User: The target is a DUF4333 domain-containing protein from Mycobacteriaceae.

Target sequence: MMRVRVGAAVLMGLVALSPAACSSKTTVKSDDAAKQVVKLVSDQNKFTPTDVKCPSDVEATKGAQFDCHFTGPRKVQYVAHMKIVKVDGERITCDIKVEKAP

Starting minibinder: SFEARDKQYDGILMLMFMLDFLDELEKQGFDKEKIERIKKVIREVMKEIREKRLEGLSEDDLLDMILKRARENGVSLSEVYFIFKKFIESLRSQ

Here is the predicted structure of the unmutated complex.
């Protein structure tokens, strides 16, 4: 137990988390999010949505949630629920769930 | 760059589109009782996919699941197969 102080002091001084990297603001570009919805929907080459709408200027933070909308086959309205699960610099990783819009 | 990690049940979206196709067939005057029985089969397949968290299902995998449930529900396998193929063709014409 006596050695905890040495480890803490060194870690505090040498574990320089890069504040600049942590302070960088990254926003989700709506066009990029829309392209991922297009890719998800068209992966099987059966249908390609042409009017995917995502919100602009969503802060890219882990846990952020936002909705994209698109028109499916037979003009049925759908929503893609987007959830950001990882932000690594400018690389944003998300989960996408699709359901019929009310 | 923006990249999807989890592609939330690939088969579910196709089956949602198939339910919409079946609704259209009913509006066009196809046998309502038959359409509703097929819709029940499709919803049961969707439930199985969700409960078992099945991923990476191909079109053939979906068809196999649909035909298995159709057999269990006493629905014509040849008609389900034909309607499924018509549905797939209809998607390409969108």

All structures and outcomes here are computed rather than measured, with each effect drawn from comparing predicted interfaces.

How would you characterise the impact of the binder edit M16L on the bound state?

Reply: It is predicted to be destabilised. Met16, in the binder's first helix, rests against target Tyr78 and Glu99, whereas leucine keeps only Tyr78, perhaps for lack of reach. Binder Glu59 and Ile88 also lose target Lys46. The starting design remains the reference, the best so far.

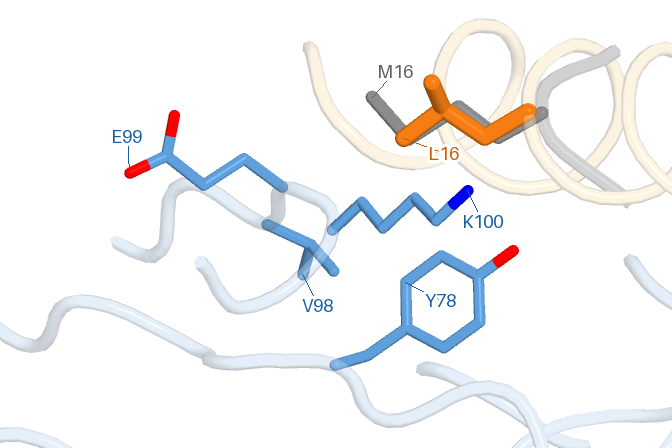
M16L beside target Tyr78, Val98, Glu99 and Lys100, with the old side chain gray, the new one orange and target residues blue. The close-ups each come from a single predicted structure, whose polar contacts are dashed; a bond that most other predictions lack is treated as absent in the text.

User: Is the binder worse than the reference after A4S with L91W?

Reply: Yes, it is predicted to bind far worse. In the reference, binder Ala4 touches target Ile96, and binder Leu91 meets target Lys46 and Pro73. The variant cannot be placed reliably, so its contacts are unknown and neither edit can be singled out.

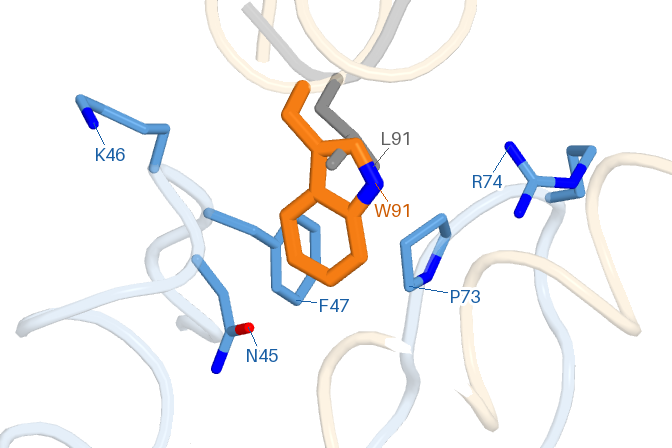
L91W with target Lys46, Phe47 and Pro73.

User: Summarise the binding consequence of F17M.

Reply: Greatly reduced predicted binding. Binder Phe17, in the first helix, nestles among target Val41, Phe47, Pro73 and Tyr78. Methionine yields no trustworthy arrangement of the complex, suggesting that a flexible chain cannot replace the ring in this hydrophobic patch.

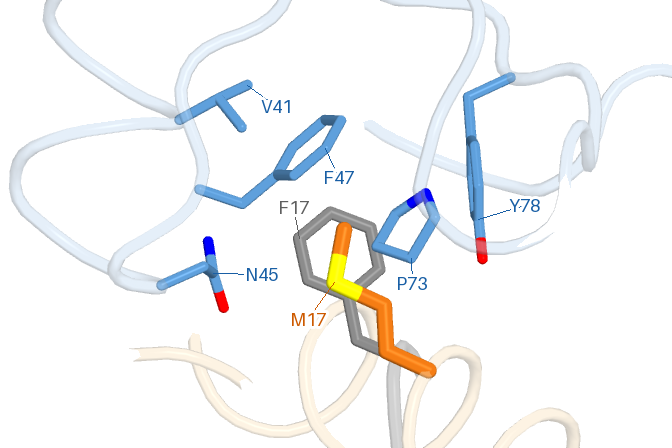
F17M among target Val41, Phe47, Pro73 and Tyr78.

User: Would ordering F17I give me a better binder?

Reply: No, a far worse one is predicted, again with no dependable placement. Isoleucine and methionine are both hydrophobic, so the patch probably needs the size or flat aromatic face of phenylalanine too.

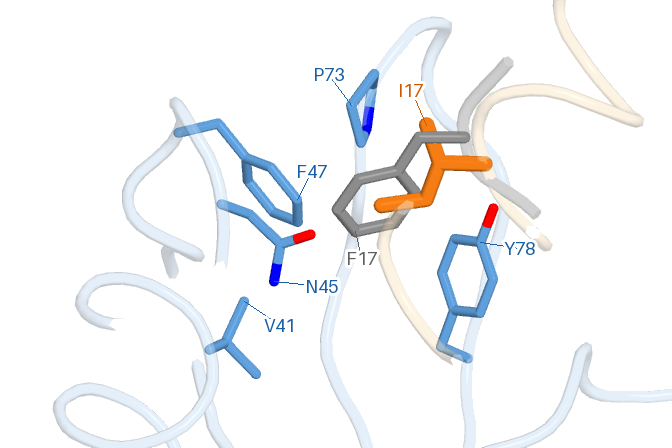
F17I among target Val41, Phe47, Pro73 and Tyr78.

User: Should E24D be avoided?

Reply: Not necessarily; it is predicted to be neutral. This first-helix position keeps touching target Arg74 and gains a salt bridge to it, while binder Glu59 and Ile88 lose target Lys46. These changes may cancel, and the reference stays.

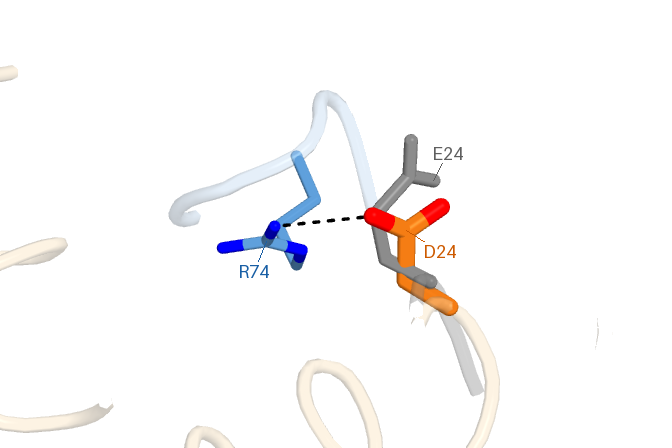
E24D beside target Arg74.

User: How's binding affected by L91R?

Reply: Negatively, in the prediction. This fourth-helix position trades target Lys46 and Pro73 for contact with target Asn45, including a hydrogen bond to its backbone. Binder Phe17 also loses target Phe47. A charged side chain may be a poor fit beside the hydrophobic patch.

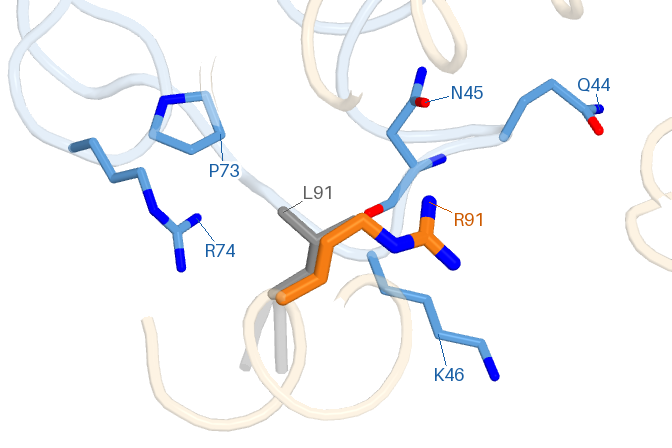
L91R with target Asn45, Lys46 and Pro73.

User: What do S1E and M14H together do to the bound state?

Reply: They are predicted to destabilise it. Binder Glu1 keeps serine's backbone hydrogen bonds to target Glu90 and Ile92. Binder Met14 only grazes target Gln44, while histidine hydrogen-bonds to target Gln44 and Asn45. Elsewhere, contacts with target Val85 and Lys46 are lost. The contacts do not clearly explain the drop, and neither edit is isolated.

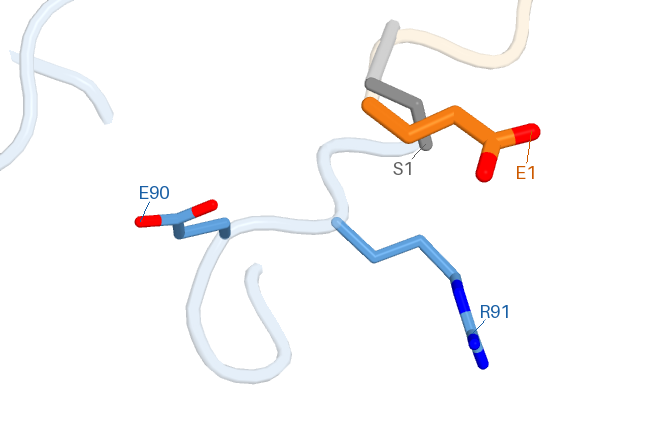
S1E beside target Glu90 and Arg91.

User: Is the binder worse than the reference after S90D?

Reply: No, it is predicted to bind better. In the fourth helix, serine's hydrogen bond to target Arg74 becomes a salt bridge. Binder Glu24 also pairs with that arginine, and binder Leu91 gains target Phe47. Matching charges plausibly outweigh the few contacts lost elsewhere. This variant becomes the reference.

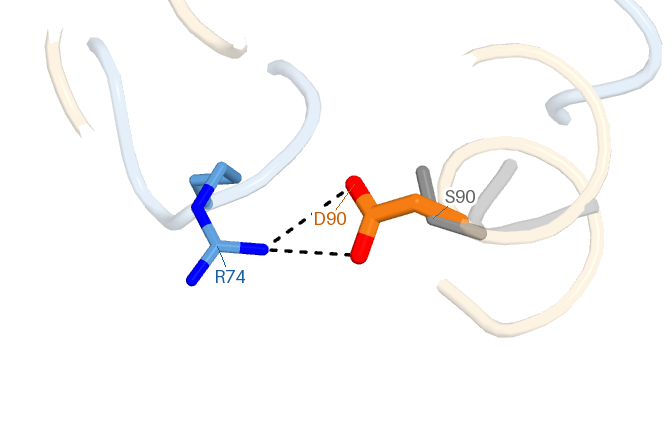
S90D beside target Arg74.

User: Summarise the binding consequence of E3F with F17S.

Reply: Sharply reduced predicted binding. Binder Phe3 retains the strand's backbone pairing and adds contact with target Arg91, but binder Ser17 merely brushes target Pro73 and Tyr78. Losing the ring is the likely cause, given the other position 17 variants, though E3F is not tested alone.

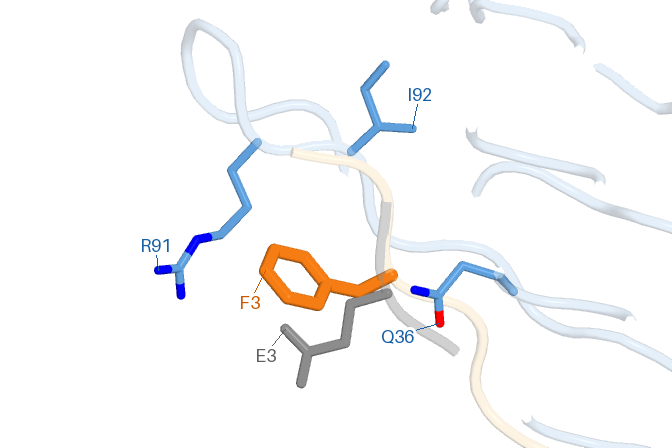
E3F with target Gln36, Arg91 and Ile92.

User: Would ordering A4V give me a better binder?

Reply: No, an equivalent one is predicted. Either side chain at this strand position lies against target Ile96, so the extra bulk finds no new partner, and binder Phe2 loses target Asp32. The edit is not kept.

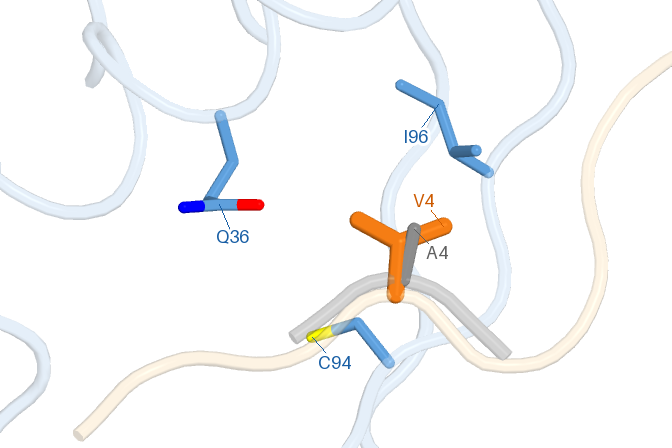
A4V with target Gln36, Cys94 and Ile96.

User: Should M16D be avoided?

Reply: Yes, predicted binding drops. Methionine spans target Tyr78, Val98 and Glu99 in this reference, while aspartate touches only target Lys100. Binder Phe17 also loses target Val41. As with leucine, a shorter side chain seems to cover too little of this surface.

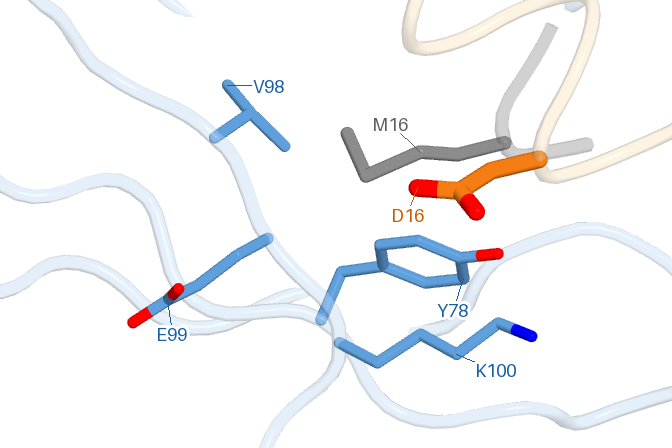
M16D beside target Tyr78, Val98, Glu99 and Lys100.

User: How's binding affected by M16W with L91Q?

Reply: Very negatively, as modelled. Binder Trp16 keeps target Tyr78 and Glu99 but swaps Val98 for Lys100. Binder Gln91 gains hydrogen bonds to target Asn45 and Lys46 but loses Pro73. That loss echoes L91R, although either edit could be responsible.

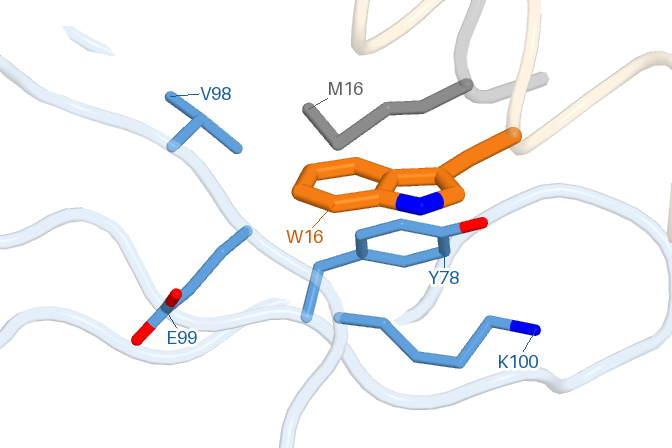
M16W beside target Tyr78, Val98, Glu99 and Lys100.

User: How would you characterise the impact of K7A with M14K on the bound state?

Reply: It is predicted to be stabilised. Binder Lys7, in the loop after the strand, sits near the similarly charged target Lys39. Alanine instead touches target Asp95 and Lys97 and pairs its backbone with target Ile96, as binder Arg5 now does too. Binder position 14 leaves target Asn45 to hydrogen-bond with the backbone of target Gln44. Less repulsion and longer strand pairing may help, but the edits cannot be credited separately. Both join the reference.

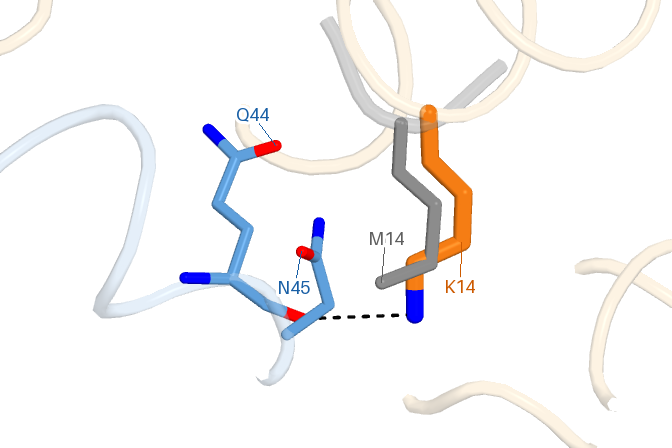
M14K beside target Gln44 and Asn45.

User: Is the binder worse than the reference after D90E?

Reply: Yes, it is predicted to bind worse. The salt bridge to target Arg74 survives, but binder Gln94 loses its hydrogen bond to that arginine's backbone. With charge unchanged, the extra length probably disturbs the local fit.

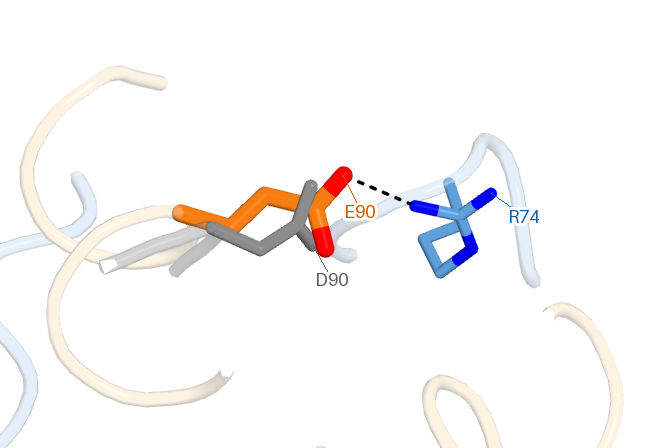
D90E beside target Arg74.

User: Summarise the binding consequence of Q94R.

Reply: Essentially unaltered predicted binding. The binder's terminal residue still meets target Phe47 and Pro73, and its hydrogen bond moves from the backbone of target Arg74 to that of Pro73. New first-helix contacts may offset the positive charge now near target Arg74. The reference stays.

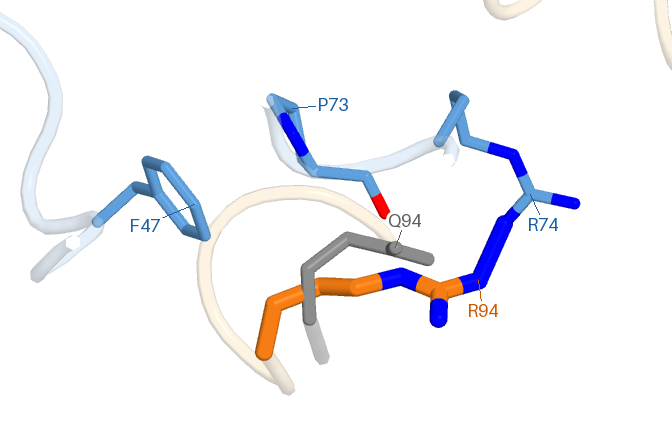
Q94R with target Phe47, Pro73 and Arg74.

User: Would ordering R5V give me a better binder?

Reply: No, a far worse one is expected. Binder Arg5 forms a salt bridge with target Asp95 and backbone hydrogen bonds with target Cys94 and Ile96. Valine loses these and simply leans on Ile96. Although valine generally suits strands, the charge pair may be what holds this one in place.

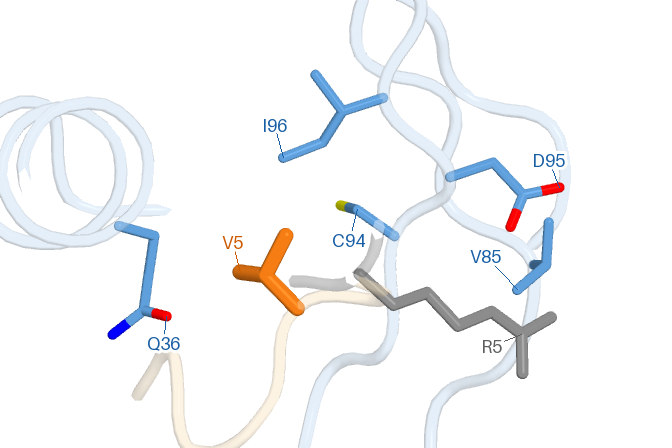
R5V with target Cys94, Asp95 and Ile96.

User: Should E24Y be avoided?

Reply: No, it boosts predicted binding. Glutamate and tyrosine both lie against target Arg74, so the contacts alone do not explain the gain. An aromatic ring may sit more favorably against arginine's flat, charged end. This variant becomes the reference.

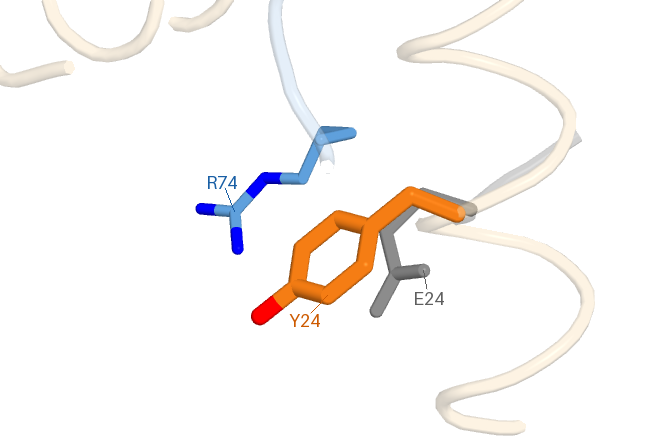
E24Y beside target Arg74.

User: How's binding affected by S1F?

Reply: It isn't, really, in the prediction. Phenylalanine adds contact with target Arg91 and keeps the backbone pairing with target Ile92, but loses that with target Glu90. The trade appears even, and the edit is not kept.

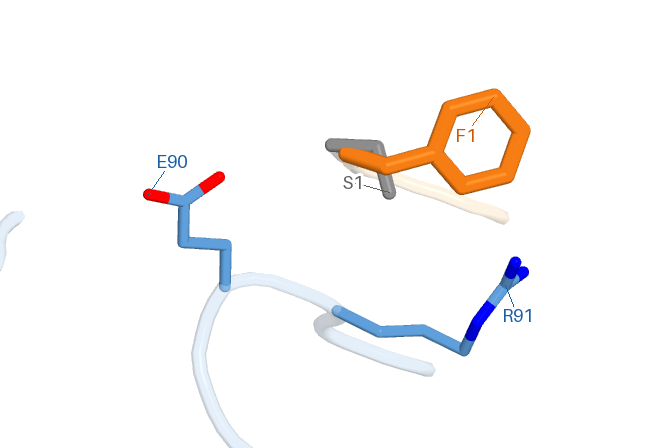
S1F beside target Glu90 and Arg91.

User: Which design is best overall?

Reply: The one carrying K7A, M14K, E24Y and S90D. It is predicted to bind far better than the start, with a confidently modelled interface.

Final sequence: SFEARDAQYDGILKLMFMLDFLDYLEKQGFDKEKIERIKKVIREVMKEIREKRLEGLSEDDLLDMILKRARENGVSLSEVYFIFKKFIEDLRSQ

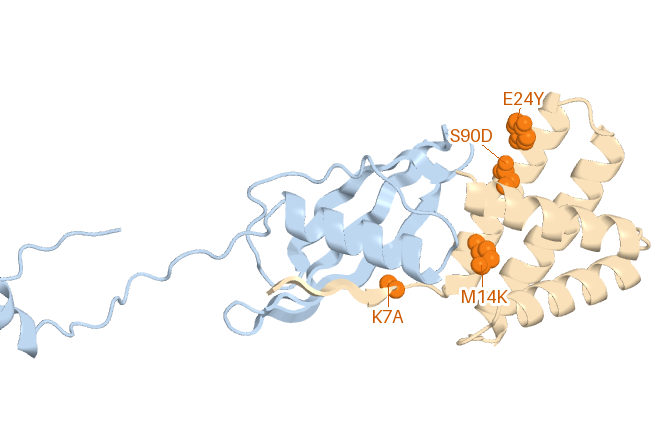
The whole final complex, with the target pale blue, the binder pale orange and the side chains changed by K7A, M14K, E24Y and S90D as orange spheres.

User: What does this target want from a binder?

Reply: The predictions favor an N-terminal strand that pairs with the target's backbone from Glu90 to Ile96. Along it, binder Phe2 lies among target Val28, Met82 and Ile92, and binder Arg5 supplies a positive partner for target Asp95. Binder positions 1 and 4 accept the larger residues tried, without benefit. Just beyond the strand, binder Ala7 and Lys14 are favored as a pair.

On the helices, the predictions favor an aromatic Phe17 against target Val41, Pro73 and Tyr78, supported by the binder's long, flexible Met16 and nonpolar Leu91. Target Arg74 is best met by a short acid at binder position 90 and tyrosine at 24. Binder Asp20 engages target Tyr78 and Lys100, though, like binder Phe2, it is never varied.

They argue against removing the binder's ring at 17 or its arginine at 5, shortening residue 16, lengthening the acid at 90, or placing a positive charge at 91.